# Shaping a minibinder for a Brachyspira protein

The target is a nucleotide modification associated domain-containing protein from Brachyspira, and the sequence used here may be just one domain of it. Its binding site is a largely helical surface where greasy side chains lie beside charged ones.

Target sequence: MNKEDLIINECEELKNLLIKKNKDYGNSYDKTLDEFGIQIGLARIEDKLNRLKTLILSKEEPMVEESIIDTVFDIAGYAVLFSIYLKEQGSNKGGK

Starting minibinder, 92 residues: NEVEKKFDKLEKIAKKLRKLKGKKLTKEDKKEQKKLLSEFASISNELYEDYKKGNVSDETYDDGLDFAWDIIFGGPMSRKEFLKERRKRRKQ

Modelled complex:
């Protein structure tokens, strides 16, 4: 499988996960950031990044490698959600 | 143990924050919300220090943090149900 196919598959997997979670939670991510502030989006990513840093610096077993992959994937998911939220805020409140 | 107590406190804070969601908040409620968010951040930092020191396993750390966050974001408030959903995700 070439690199382009791998990118397509990874993005498809992320897309399906995020759409499913959004349906299950009724667009809860946006509502939470509206209620508690955009710093919550940062804090969520920061907690995952902290786990990732610790996992990489430990240099442990194959189980640790699977955890690294899961953590990176979670960061990507929250980054997409945060990006969408910020764009929506700019669209609604930006001086257009 | 001490780490377990910190996770229990984080969970309680998350549940209190969850109860404030979707409500018209009084001035006192907004003050409480701000305090709870600050406490959540403080305990999260303490748990991260414990994690770096090896005082808690990676799985326990991630499950505990993710559960508290899921409560805040509108997910299951039952730890049993949270873990059930998490194991289902891991099997895919």
């Amino acid at each position: 499988m070439n690199k382009e196919d791998l990118i397509i598959n990874e993005c498809e997997e992320l897309k399906n996960l995020l759409i499913k979670k959004n349906k299950d939670y009724g667009n809860s991510y946006d509502k939470t950031l509206d209620e508690f502030g955009i710093q919550i989006g940062l804090a969520r990513i920061e907690d995952k990044l902290n786990r990732l840093k610790t996992l990489i610096l430990s240099k442990e077993e194959p189980m640790v490698e699977e955890s690294i992959i899961d953590t990176v994937f979670d960061i990507a998911g929250y980054a997409v959600l945060f990006s969408i939220y910020l764009k929506e805020q700019g669209s609604n409140k930006g001086g257009k | 143990n001490e780490v377990e107590k910190k996770f229990d406190k984080l969970e309680k804070i998350a549940k209190k924050l969850r109860k404030l969601k979707g409500k018209k908040l009084t001035k006192e409620d907004k003050k409480e919300q701000k305090k709870l968010l600050s406490e959540f951040a403080s305990i999260s930092n303490e748990l991260y220090e414990d994690y770096k020191k090896g005082n808690v396993s990676d799985e326990t750390y991630d499950d505990g943090l993710d559960f508290a966050w899921d409560i805040i974001f509108g997910g299951p408030m039952s730890r049993k149900e949270f873990l059930k959903e998490r194991r289902k995700r891991r099997k895919q």

All structures here are computed, and every verdict on binding comes from a prediction about the interface, with nothing measured. Substitutions are always in the binder, and each mutant is built on the running best and compared with it.

## The edges of the interface

Q: What happens with Leu20 to Phe, Ile72 to Leu and Arg89 to Tyr?

A: Computed binding goes up, and this mutant becomes the running best. In helix 4, Arg89 pairs with target Asp74 but sits near the like charge of target Lys21. Tyrosine instead rests against target Leu17, Lys20 and Lys21 and hydrogen-bonds to Asp24. An uncharged ring plausibly suits these lysines, though the credit cannot be assigned. Binder Phe20 only grazes target Glu35, and Leu72 meets target Phe36 as isoleucine did.

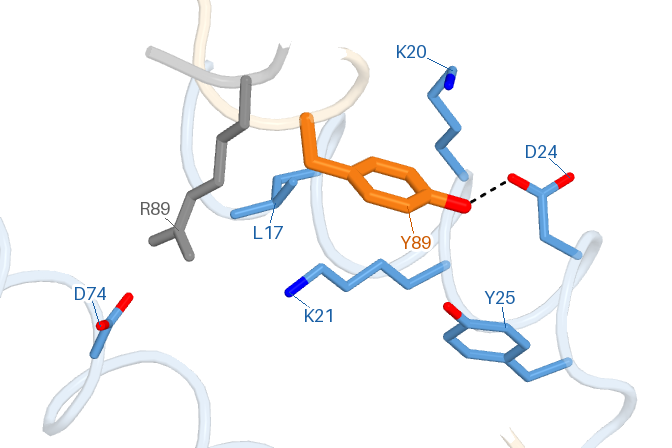
Arg89 to Tyr near target Leu17, Lys20, Lys21, Asp24 and Asp74, with the old side chain gray, the new one orange and target residues blue. In every panel, a dashed line is a polar contact in that particular model; the text follows the consensus of the predictions, so the two can differ.

Q: What about Lys21 to Ile and Gln92 to Arg, both in loops?

A: Computed binding goes up again, so both substitutions join the running best. Binder Lys21 lies against target Thr32, Glu35 and Phe36. Isoleucine gives up a hydrogen bond to Thr32 but keeps that packing and adds target Lys31. Arg92 forms a salt bridge with target Glu13, where glutamine had no lasting contact. The greasier side chain, the new charge pair or both could be responsible.

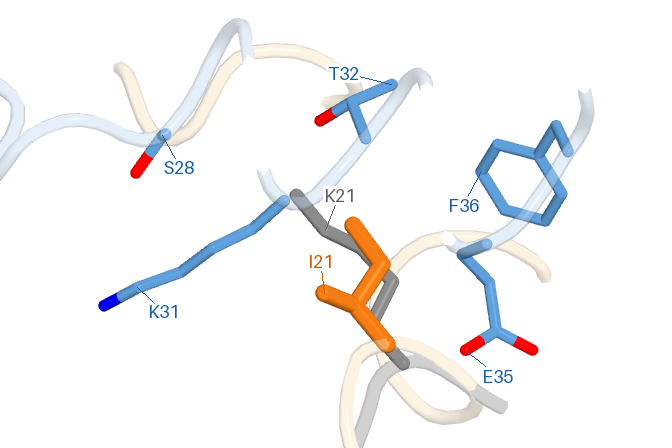
Lys21 to Ile beside target Lys31, Thr32, Glu35 and Phe36.

## Helix 2 and its neighbors

Q: How do Gln33 to Lys, Thr60 to Asp and Leu65 to Met fare?

A: Computed binding stays about level, and the running best stands. In helix 2, Gln33 hydrogen-bonds to target Glu35 and leans on Phe36. Lysine does much the same and adds a salt bridge to Glu35, which may be worth little so close to solvent. In helix 3, Met65 touches target Asp47 more lightly than leucine, and position 60 stays clear of the target.

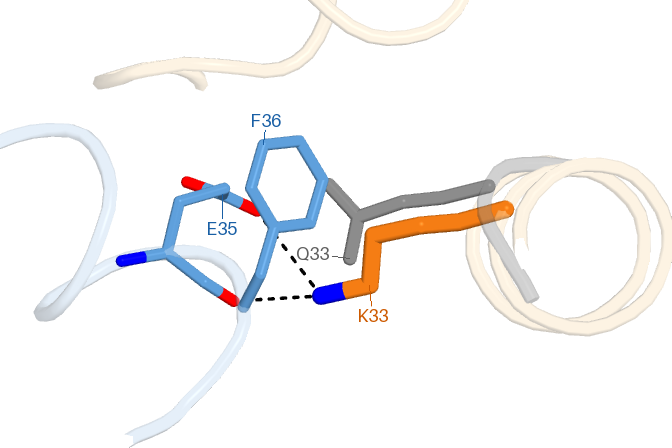
Gln33 to Lys beside target Glu35 and Phe36.

Q: What follows from Phe20 to Tyr, Gln33 to Asn and Tyr89 to Arg?

A: Computed binding goes down, and none is kept. Arg89 regains its salt bridge to target Asp74 but abandons the ring's contacts with target Leu17, Lys20, Lys21 and Asp24. The shorter Asn33 still meets target Phe36 but loses the hydrogen bond to Glu35, which binder position 20 only brushes with either ring. The losses at 33 and 89 are both plausible causes.

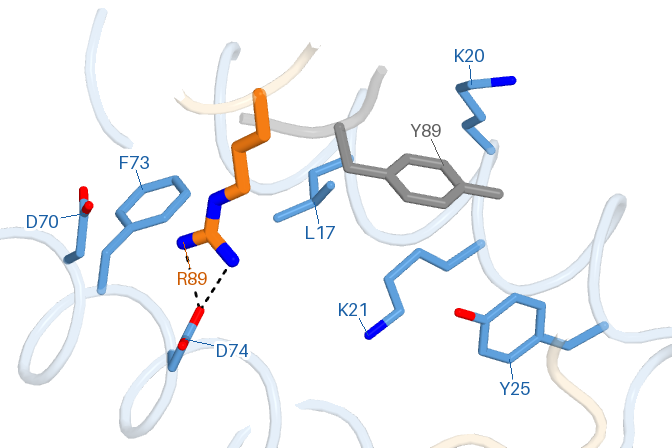
Tyr89 to Arg among target Leu17, Lys20, Lys21 and Asp74.

Q: And Gln33 to Lys with Tyr48 to Asp and Leu65 to Met?

A: There is no real change in computed binding, so the running best remains. Lys33 again pairs with target Glu35, and Met65 skims target Asp47. In helix 2, Tyr48 hydrogen-bonds to target Thr54 and the backbone of Asn50, while aspartate hardly reaches either. Those bonds therefore appear dispensable.

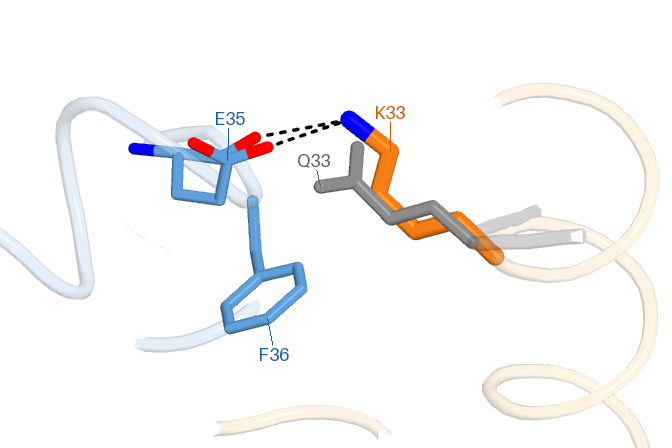
Gln33 to Lys next to target Glu35 and Phe36.

## Helix 3's far end and the binder's tail

Q: What do Phe73 to Glu, Gly75 to Ser and Arg90 to Tyr do?

A: They send computed binding down and are dropped. Binder Phe73, in helix 3, nestles among target Tyr29, Thr32, Ile40, Arg44 and Tyr78, whereas glutamate touches only Thr32. A charged group is probably a poor filler for this largely greasy pocket. Tyr90 may also contribute, trading salt bridges with target Asp70 and Asp74 for packing and a hydrogen bond. Ser75 sits closer against target Tyr25 than glycine.

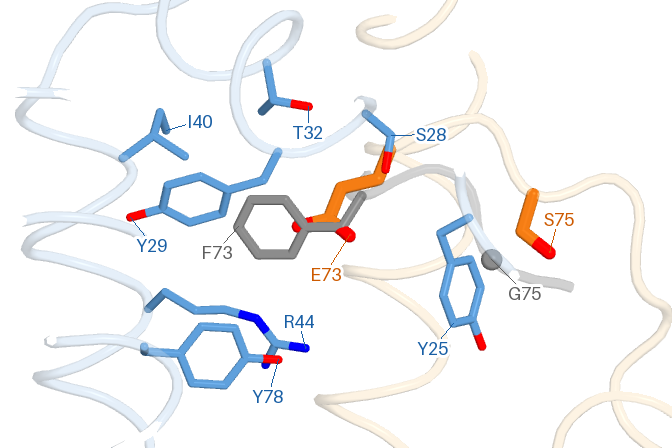
Phe73 to Glu and Gly75 to Ser among target Tyr25, Tyr29, Thr32, Ile40, Arg44 and Tyr78.

Q: What comes of Gln33 to Lys with Lys88 to Glu?

A: Computed binding holds steady, and neither is carried forward. Lys33 makes its familiar salt bridge with target Glu35. Position 88, in helix 4, has no persistent target contact with either charge, which probably explains why the reversal is tolerated.

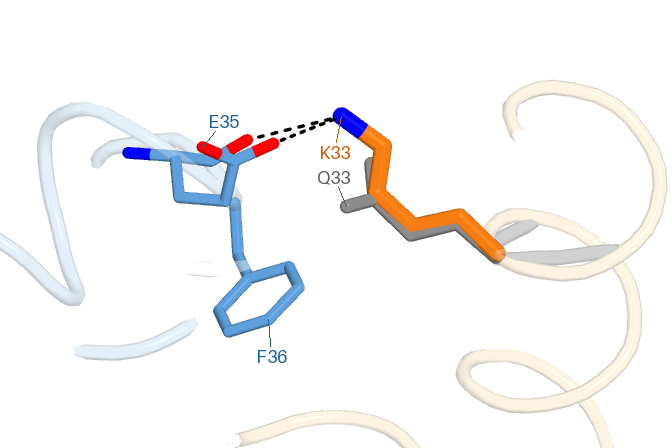
Gln33 to Lys with target Glu35 and Phe36.

Q: How about Ile13 to Val, Gln33 to Lys and Tyr89 to Ser?

A: The running best stays, as computed binding is about the same. Position 13, in helix 1, is off the interface, and Lys33 again engages target Glu35 and Phe36. Ser89 loses all of tyrosine's contacts, so the ring seems inessential. Avoiding arginine there may matter more, although new contacts elsewhere, such as binder Arg18 with target Thr32, could mask a loss.

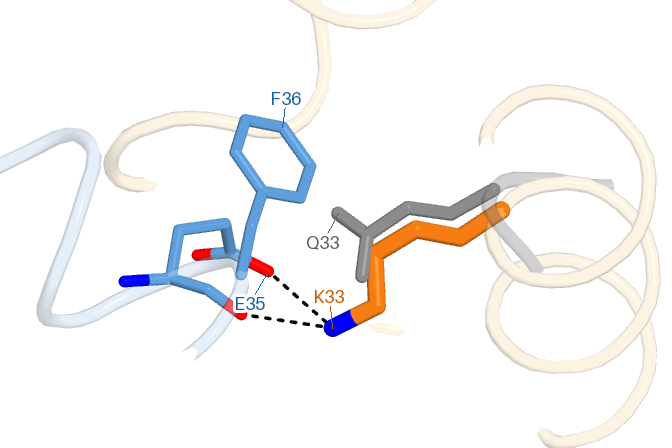
Gln33 to Lys against target Glu35 and Phe36.

Q: What results from Gln33 to Lys with Arg90 to Lys?

A: Computed binding scarcely moves, leaving the running best in place. Lys33 behaves as before. In the binder's tail, Arg90 bridges to target Asp70 and Asp74 while lying near the positive Lys48 and Arg51. Lysine retains only Asp74 and Lys48 as partners, so lost attraction and lost repulsion may cancel.

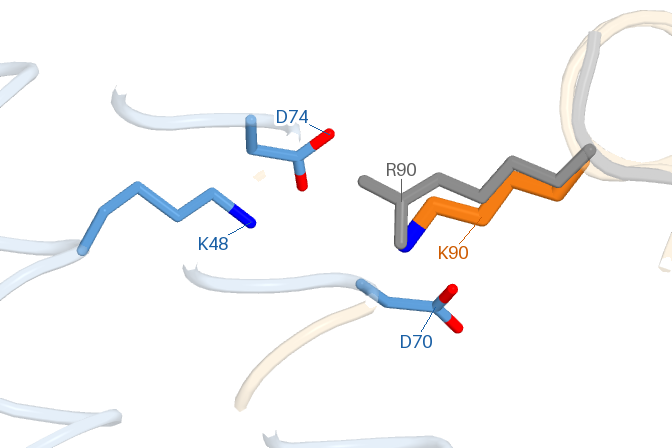
Arg90 to Lys near target Lys48, Asp70 and Asp74.

## Helix 3 and the surrounding contacts

Q: What is the effect of Leu65 to Asp and Leu72 to Ala, both in helix 3?

A: Computed binding goes down sharply, and the pair is discarded. Leu65 lies against target Asp47, so aspartate puts like charges together, despite gaining a salt bridge to target Arg51. Ala72 loses leucine's backbone hydrogen bond to target Thr32 and only grazes Thr32 and Phe36. Repulsion and reduced bulk may both play a part.

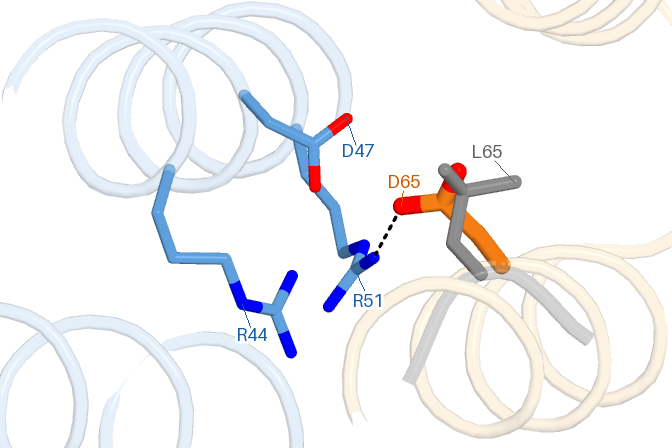
Leu65 to Asp near target Arg44, Asp47 and Arg51.

Q: Where do Leu17 to Ile, Lys52 to Arg and Arg92 to Tyr lead?

A: Computed binding goes down steeply, so none is adopted. Tyr92 gives up the salt bridge to target Glu13 and settles against Glu66. Binder position 17, in helix 1, still meets target Phe36, and position 52 still brushes target Thr54. However, binder Ile21 and Gly22 lose hold of target Glu35, perhaps because the branched Ile17 shifts their loop. The contacts do not clearly explain so large a drop.

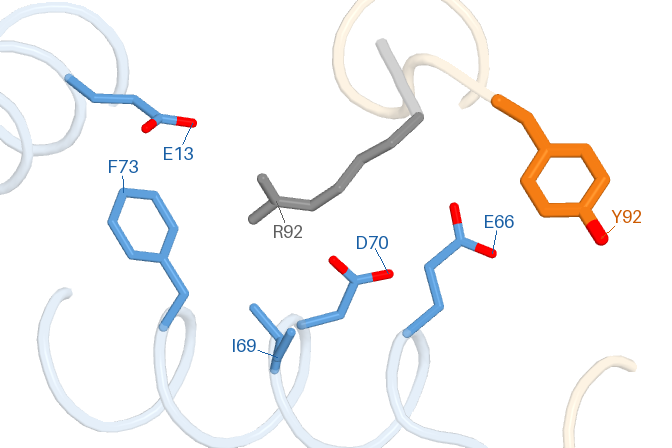
Arg92 to Tyr with target Glu13, Glu66 and Asp70.

Q: What happens with Tyr48 to Val, Trp69 to Phe and Gly75 to Ala?

A: Down goes computed binding, and the running best is retained. In helix 3, Trp69 covers target Ile40, Ala43 and Arg44. The smaller phenylalanine leaves Ile40 and touches Asp47, while Ala75 presses closer to target Tyr25. Val48 loses tyrosine's hydrogen bonds, but so did the tolerated aspartate, making the smaller ring at 69 a likelier suspect.

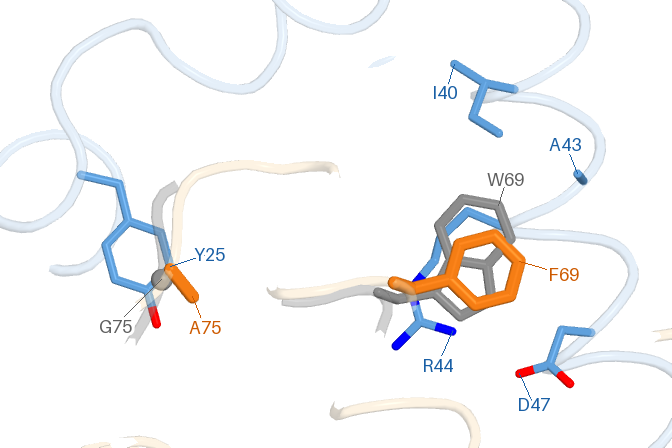
Trp69 to Phe and Gly75 to Ala near target Tyr25, Ile40, Ala43, Arg44 and Asp47.

Q: How do Leu37 to Tyr, Asp62 to Gln and Leu65 to Tyr turn out?

A: Computed binding goes down a long way, and they are set aside. In helix 3, Asp62 forms salt bridges with target Lys48 and Arg51, but neutral glutamine manages only packing and a hydrogen bond with Arg51. Tyr37, in helix 2, contacts target Ile40 in place of Phe36, and Tyr65 stays against target Asp47. Lost charge pairing and crowding by the rings are both possible reasons.

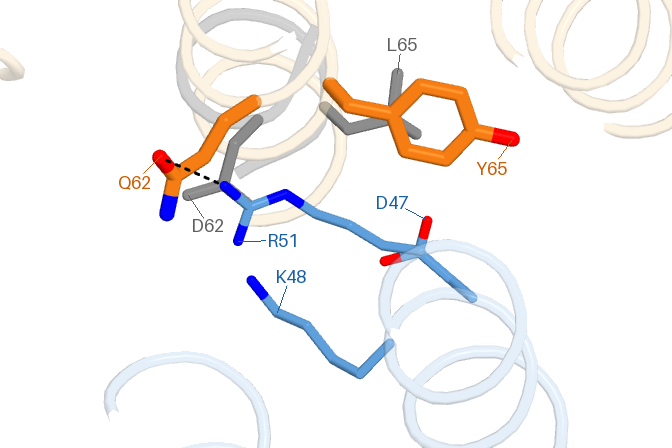
Asp62 to Gln and Leu65 to Tyr beside target Asp47, Lys48 and Arg51.

Q: What about Ile21 to Val, Tyr51 to Lys and Tyr89 to Phe?

A: These take computed binding down and are not kept. Val21 no longer reaches target Thr32. In helix 2, Tyr51 lies against target Arg51 and Thr54, whereas lysine engages only Thr54 and brings positive charge toward a basic region. Phe89 keeps its packing but cannot hydrogen-bond to target Asp24. Since serine was tolerated there, positions 21 and 51 seem more likely to account for the decline.

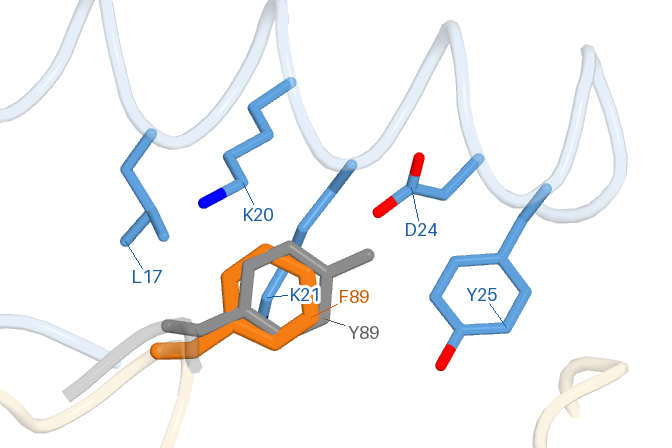
Tyr89 to Phe among target Leu17, Lys20, Lys21 and Asp24.

Q: What do Lys52 to Asp and Asp58 to Ile bring?

A: With this pair computed binding goes down, so the running best is unchanged. Position 52 barely reaches target Thr54 either way. Asp58, early in helix 3, bonds to target Arg51 and Ser67, while isoleucine only leans on Leu55. An earlier mutant lost those same bonds without penalty, so the cause may be wider: binder Asp62 also loses its bridge to target Lys48.

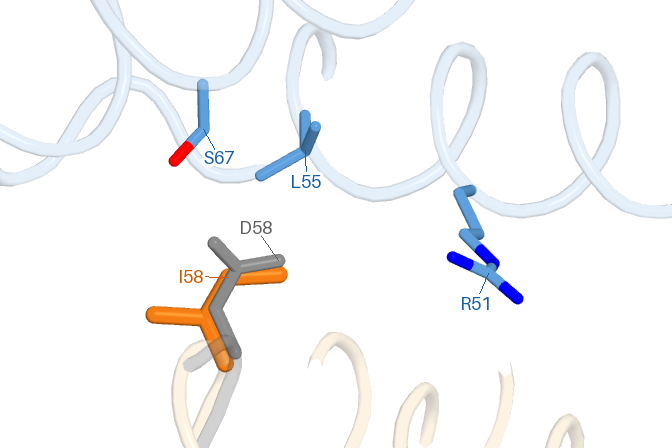
Asp58 to Ile near target Arg51, Leu55 and Ser67.

Q: What follows from Leu37 to Tyr, Leu65 to Arg and Phe73 to Gln?

A: Computed binding goes down heavily, and none is carried forward. Gln73 gives up the ring's pocket, leaving just a backbone hydrogen bond to target Ser28. Tyr37 again swaps target Phe36 for Ile40. Arg65 forms a salt bridge with target Asp47, yet that does not rescue the mutant. The emptied pocket is a likely contributor, as with glutamate.

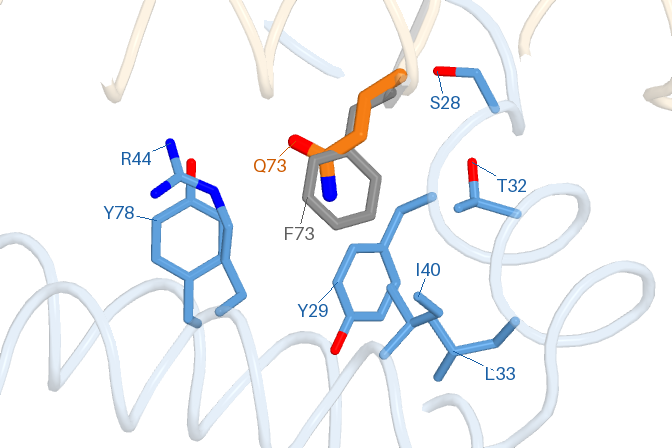
Phe73 to Gln among target Ser28, Tyr29, Thr32, Ile40, Arg44 and Tyr78.

## What the target wants

The best design overall is the second mutant, with Leu20 to Phe, Lys21 to Ile, Ile72 to Leu, Arg89 to Tyr and Gln92 to Arg. Its computed binding is above the start's, and its interface is predicted with confidence.

Final sequence: NEVEKKFDKLEKIAKKLRKFIGKKLTKEDKKEQKKLLSEFASISNELYEDYKKGNVSDETYDDGLDFAWDILFGGPMSRKEFLKERRKYRKR

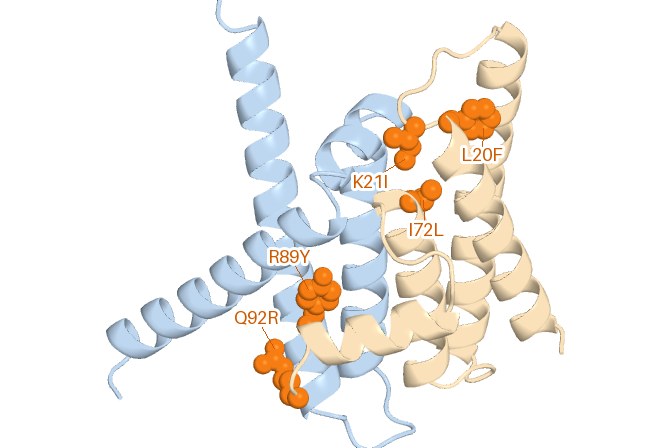
The final complex, with the target pale blue, the binder pale orange and side chains that differ from the start as orange spheres.

Every mutant combines substitutions, so the lessons for single positions are inferences. The predictions favor large aromatic rings at the center: binder Phe73 in the pocket by target Tyr29, Ile40 and Tyr78, and binder Trp69 across target Ile40, Ala43 and Arg44. They favor aliphatic side chains at binder 17, 21, 37 and 72, around target Thr32 and Phe36, and leucine or methionine at 65.

Facing target Lys48 and Arg51, they favor the binder's Asp58 and Asp62, with Tyr51 alongside. In the tail, they favor arginine at 92 for target Glu13, a positive residue at 90 and an uncharged one such as tyrosine at 89. Binder positions 13, 60 and 88 appear tolerant, and lysine at 33 brings no predicted gain.

The changes to avoid, judging by the mutants with lower computed binding, are polar residues at 73, smaller side chains at 69 or 72, tyrosine at 37, charged or aromatic residues at 65, and loss of the acids at 58 and 62.